Interviewer: The target is a bacterial DUF1918 domain-containing protein, or possibly one domain of it: MAKYNYNDTVYVRDDSGNVDDRGRKAWIVGIFESRPGPYFDKFAEGVVYSVEFEDGSSNEIHESDLDLVEKASPATSDPGL

The starting design is an 85-residue helical minibinder: GSDEEVERIIRRFEQLLQFKLIILMEAKEKGNEEAMRYIESEFHKYVESIEKRLREKNAPEWILERFRRIVEDAEDEFEELFFED

Predicted structure:
Amino acid sequence: MAKYNYNDTVYVRDDSGNVDDRGRKAWIVGIFESRPGPYFDKFAEGVVYSVEFEDGSSNEIHESDLDLVEKASPATSDPGL
Amino acid sequence: GSDEEVERIIRRFEQLLQFKLIILMEAKEKGNEEAMRYIESEFHKYVESIEKRLREKNAPEWILERFRRIVEDAEDEFEELFFED
Repeated sequence: MAKYNYNDTVYVRDDSGNVDDRGRKAWIVGIFESRPGPYFDKFAEGVVYSVEFEDGSSNEIHESDLDLVEKASPATSDPGL
Repeated sequence: GSDEEVERIIRRFEQLLQFKLIILMEAKEKGNEEAMRYIESEFHKYVESIEKRLREKNAPEWILERFRRIVEDAEDEFEELFFED
């Protein structure tokens, strides 16, 4: 179950293996609870997110490398719990 | 100003849609219908989230119209991949 939803603001952890992204704020712009293709084989088990940084660049970052800054208002989020 | 911000949102939306199309193509090549349907579902959620951001930023109508065109083009590309030529 994904921790974050679209438009949530997150922060790349200072201990992330994503060295260049550490300490950056970003928004959730993609959620991958399952691995749709081989691009995602490089990530550990768990949810991977596409995030957009303030400068407009993006990356795919594992859930364990992110912390929540601010939840977005619900629009279509229904996690089914 | 604010028009510049919403233009950046649109430009990045286009770029990320291309990434999602690449991922869909990879799922199709592997015959993974479950992944394809998951990606399609996430596409619609993503579109909805960007529309929300644009409206919250009071995007002008010409930006919203451009957004709709991008969505329509992406839907056509997704449909092409789903229904095999």

What is the site like?

Designer: It spans target strands carrying hydrophobic Val29 and Phe32 and polar Glu52 and Ser58, nearby loops, and a short helix of Pro38, Tyr39 and Phe40. All structures and binding effects here are computed predictions, not experimental findings.

Interviewer: What happens with the binder mutation Y38I, in helix 2?

Designer: Tyr38 has no assignable contacts, since the starting design cannot be placed reliably. The variant ranks higher and becomes the current lead. Ile38 rests against target Ser34 and Pro36, where a compact hydrophobic side chain may fit more easily than a ring.

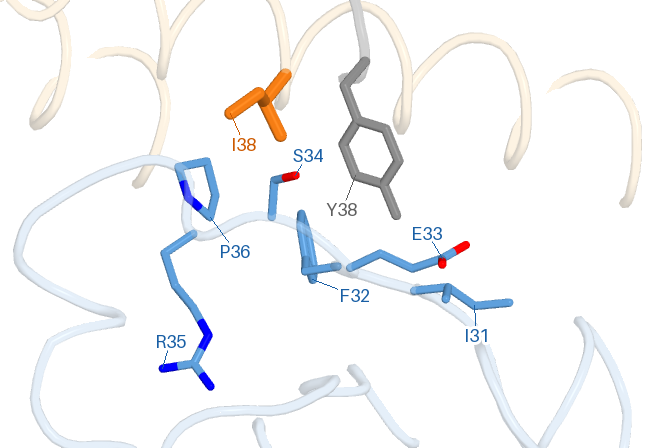
Y38I near target Ser34 and Pro36, with the old side chain gray, the new one orange and target residues blue. Dashes in these pictures mark polar contacts in a single prediction; the description keeps to bonds found in a majority of the models.

Interviewer: What about L16Y, K20N and I38F together?

Designer: In helix 1, Leu16 touches target Val29, and Lys20 grazes Val29 and Gly30. Ile38 has the contacts just described. Predicted affinity falls sharply, and the placement becomes uncertain. A ring at 38 may again fit poorly, but no mutation can be singled out.

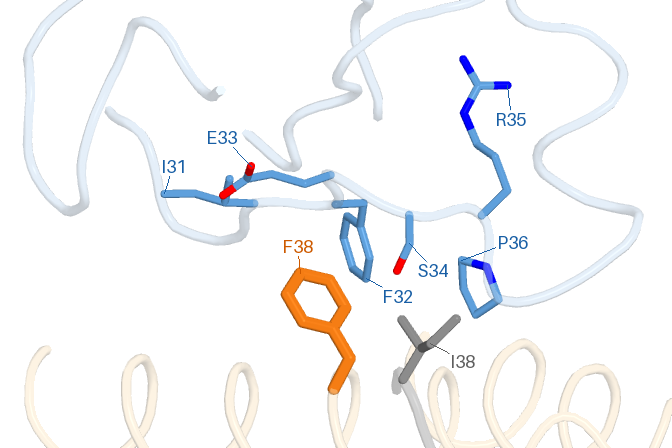
I38F beside target Ser34 and Pro36.

Interviewer: And A35S, E42I and Y46A, all in helix 2?

Designer: Ala35 touches target Pro36. Glu42 lies against target Tyr6 and Phe32, hydrogen bonding to Tyr6 and the Ile31 backbone. Tyr46 covers target Tyr6 and Val29. This variant ranks far lower, with no dependable pose. Losing Glu42's hydrogen bonds is one possible cause.

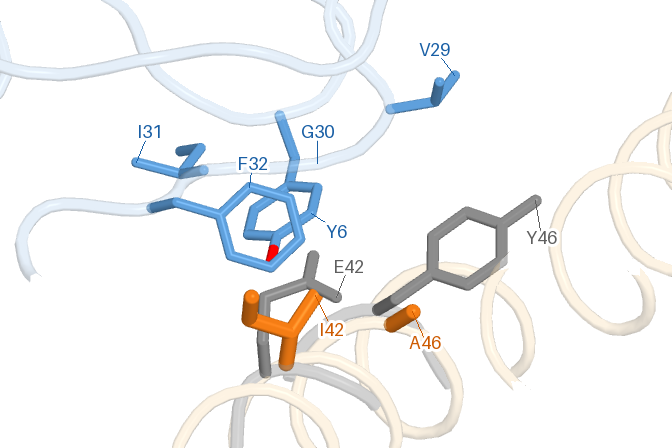
E42I and Y46A laid onto the earlier pose, near target Tyr6, Val29, Ile31 and Phe32.

Interviewer: What does K20V do alone?

Designer: Lys20 only brushes target Val29 and Gly30. The variant is predicted to bind much worse and loses its defined position. Such light contacts don't explain that, though valine's weak preference for helices might contribute.

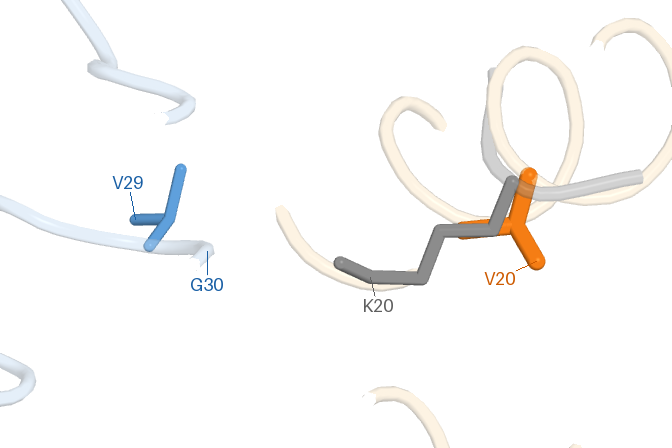
K20V laid onto the earlier pose, beside target Val29 and Gly30.

Interviewer: And R53V?

Designer: Arg53, in helix 2, leans on target Asn7. Predicted affinity drops steeply, and no reliable complex emerges. Valine probably lacks the reach and polarity this spot needs.

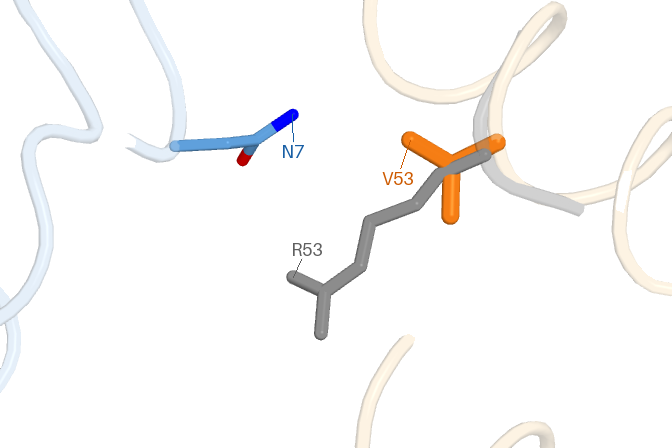
R53V laid onto the earlier pose, beside target Asn7.

Interviewer: How do L16M, I38L and E42L fare?

Designer: Leu16 meets target Val29, Ile38 meets target Ser34 and Pro36, and Glu42 bonds to target Tyr6 and Ile31. The combination ranks far lower, its pose unresolved. Leucine cannot make glutamate's hydrogen bonds, although the other mutations may also matter.

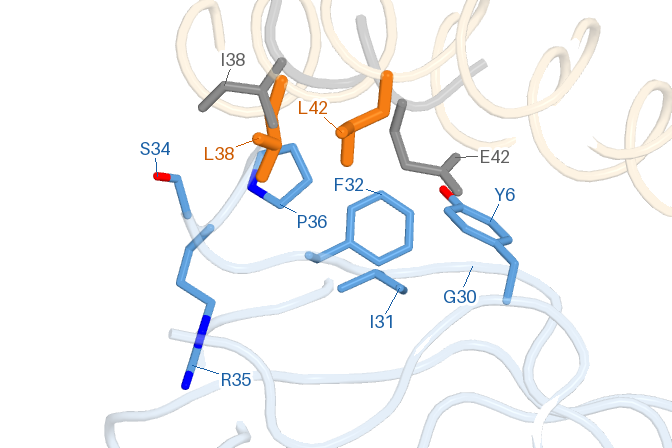
E42L and I38L laid onto the earlier pose, near target Tyr6, Phe32 and Pro36.

Interviewer: What about L16I, I23Y and K30V in helix 1?

Designer: The old residues touch target Val29, target Phe32 and Phe40, and target Pro38, respectively. The variant is predicted to bind far worse and cannot be placed with confidence. Tyrosine might crowd the phenylalanines, but its effect isn't isolated.

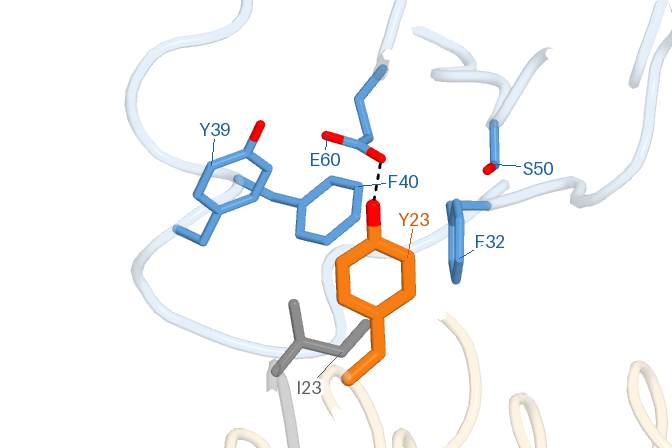
I23Y near target Phe32, Tyr39 and Phe40.

Interviewer: And Y46N?

Designer: Tyr46 sits against target Tyr6 and Val29. This one ranks lower, again without a trustworthy pose. Asparagine may replace that packing poorly in this design, and it is also a weak helix former.

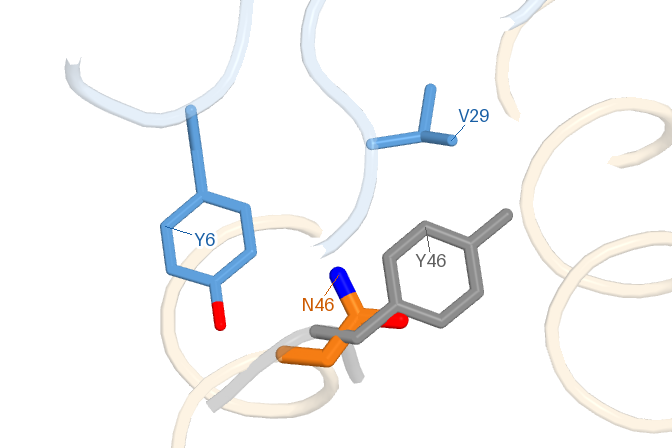
Y46N beside target Tyr6 and Val29.

Interviewer: What happens with R12N?

Designer: Arg12, in helix 1, touches target Gly56, forms a salt bridge with target Glu52 and hydrogen bonds to the Glu54 backbone. Predicted affinity rises sharply, making this the current lead. Asn12 still touches Glu52 and hydrogen bonds to target Ser58 and the Gly56 backbone. Binder Leu16 gains target Ser58, and binder Ser49 gains a backbone hydrogen bond to target Asn7, while binder Ile23 loosens from target Phe40. The short amide probably lets the helix settle closer, outweighing the lost salt bridge.

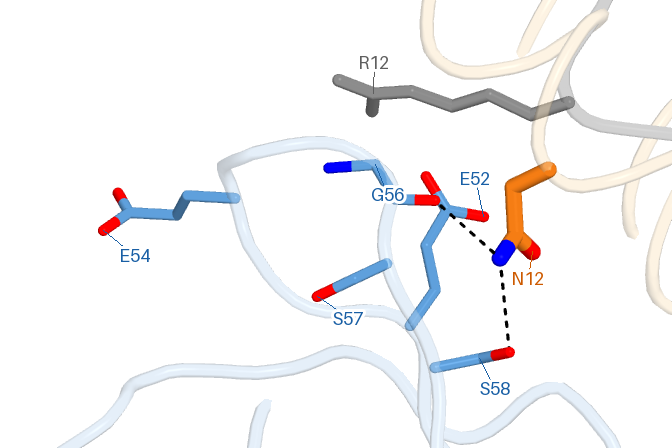
R12N near target Glu52, Gly56 and Ser58.

Interviewer: And F19R, further along that helix?

Designer: Phe19 nestles against target Tyr39, Phe40 and Glu60. The variant ranks far lower. Arg19 forms a salt bridge with Glu60 and a hydrogen bond to target Ser58, but gives up the aromatic packing. Binder Asn12 also trades its bond to target Gly56 for one to Glu52. The new polar contacts apparently cannot replace the ring.

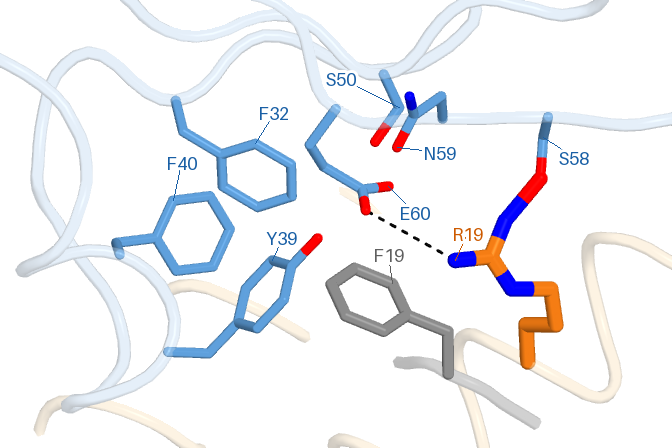
F19R near target Tyr39, Phe40, Ser58 and Glu60.

Interviewer: What does I50S do?

Designer: Ile50, in helix 2, lightly touches target Val29 and Glu52. Predicted affinity falls. Ser50 makes no lasting target contact, and binder Arg8 loses its packing against target Asp55. Isoleucine may help support the binder's own helices.

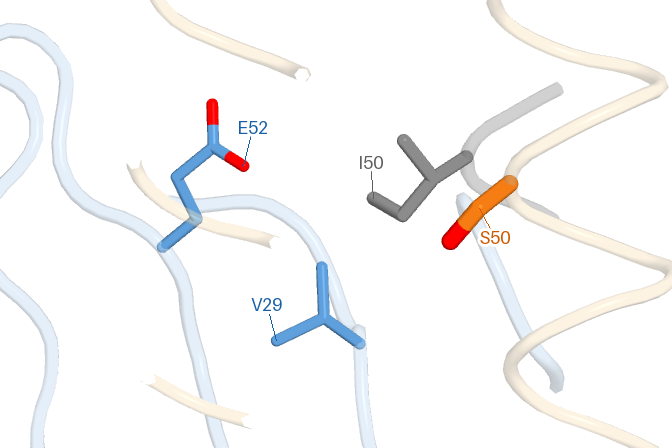
I50S near target Val29 and Glu52.

Interviewer: And I39F?

Designer: Ile39, also in helix 2, rests on target Pro36. The variant is predicted to bind much worse. Phe39 has no persistent target contact, binder Ile38 loses Pro36, and binder Glu42 loses target Phe32. Helix 1 gains some contacts, so the ring may be shifting the binder at helix 2's expense.

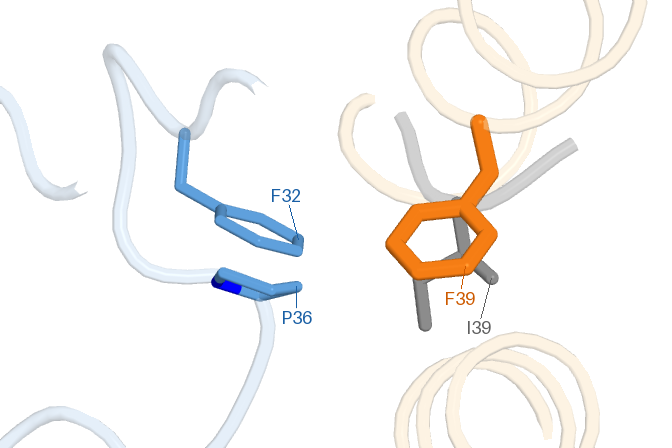
I39F near target Phe32 and Pro36.

Interviewer: What about R11K?

Designer: Arg11, in helix 1, skims target Asp55. The ranking is about unchanged, and the current lead stays. Lys11 makes no regular contact, and binder Arg8 loses its hydrogen bond to the target Glu54 backbone. This peripheral position seems to accept either positive residue.

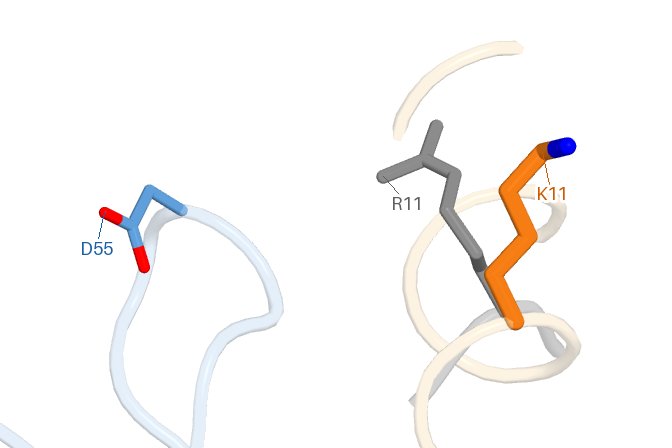
R11K beside target Asp55.

Interviewer: And R11K combined with N12Q and I50Y?

Designer: Arg11 and Ile50 have the light contacts already described, while Asn12 bonds to target Gly56 and Ser58. Predicted affinity falls a long way, and the pose is uncertain. Since R11K alone is neutral, suspicion rests on the longer amide at 12, the ring at 50, or both.

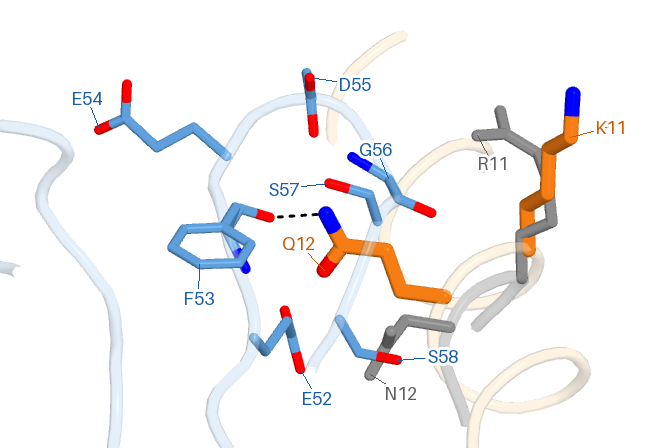
N12Q and R11K near target Glu52, Asp55, Gly56 and Ser58.

Interviewer: How about I23L, Y46S and L81I?

Designer: Ile23 now just grazes target Phe40, Tyr46 touches target Val29, and Leu81, in helix 3, has no consistent target contact. The variant ranks higher and becomes the current lead. Leu23 sits firmly against Phe40, Ser46 brushes target Tyr6 and Val29, and Ile81 stays off the interface. Binder Asn12 adds a hydrogen bond to the target Ser57 backbone, while binder Leu16 loses target Ser58. Leucine's fit may help, but the credit cannot be divided. Evidently a ring at 46 is dispensable here.

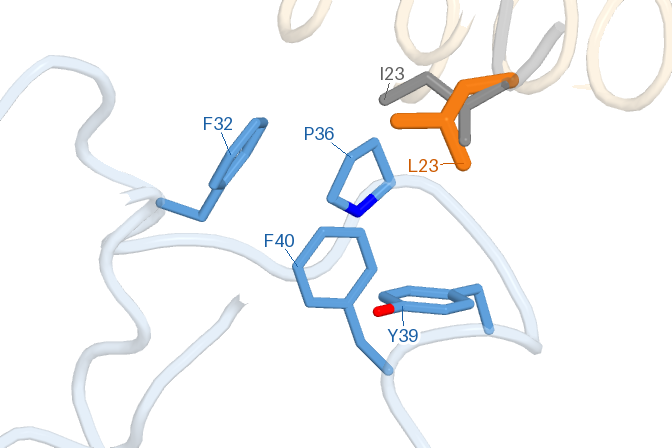
I23L near target Phe32 and Phe40.

Interviewer: And F13L?

Designer: Phe13, in helix 1, has no sustained contact with the target. The variant ranks lower. Leu13 has none either, and binder residues 23, 42 and 46 actually gain contacts. The interface doesn't explain the drop, which might reflect packing within the binder.

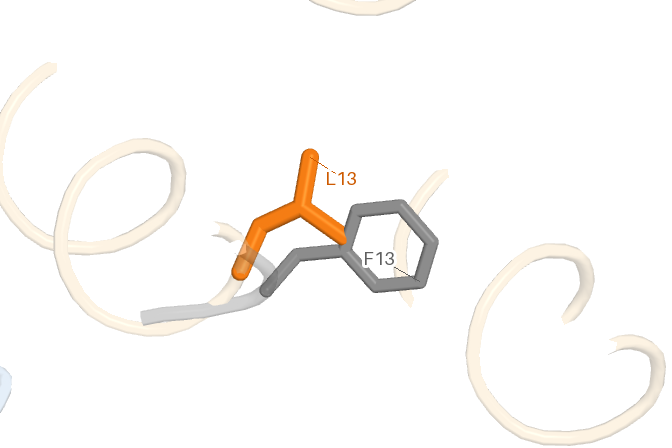
F13L, with no target residue close enough to be drawn.

Interviewer: Which design is best overall?

Designer: The one carrying R12N, I23L, Y38I, Y46S and L81I. It ranks far higher than the start and has a confidently predicted interface: GSDEEVERIIRNFEQLLQFKLILLMEAKEKGNEEAMRIIESEFHKSVESIEKRLREKNAPEWILERFRRIVEDAEDEFEEIFFED

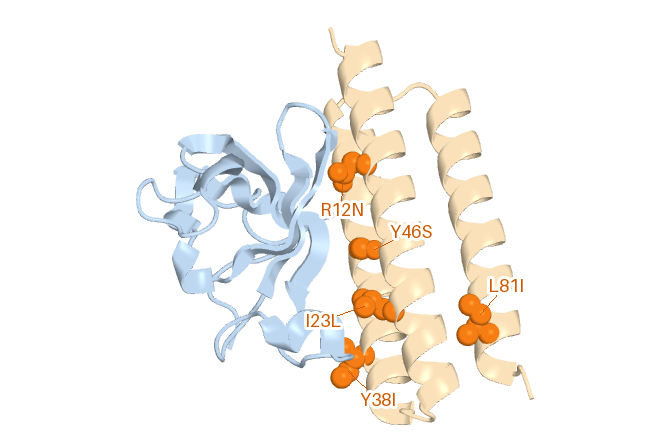
The final complex, with the target pale blue, the binder pale orange and side chains that differ from the start as orange spheres.

Interviewer: So what does this target want from a binder?

Designer: The predictions favor polar contacts around a hydrophobic patch. On binder helix 1, that means a short amide at 12 bonding to target Gly56, Ser57 and Ser58, with Arg8 alongside. They favor an aromatic ring at 19 against target Phe32, Tyr39 and Phe40, flanked by leucines at 16 and 23.

On helix 2, they favor isoleucines at 38 and 39 against target Pro36, Glu42 bonding to target Tyr6 and Ile31, and a long Arg53 that reaches target Asn7 and Trp27 and pairs with target Glu52.

They argue against rings at 38 or 39, arginine at 12 or 19, valine at 20 or 53, asparagine at 46, and shrinking Phe13 or Ile50. The case for binder residues 16, 23 and 42 is less certain, because they change only alongside other mutations.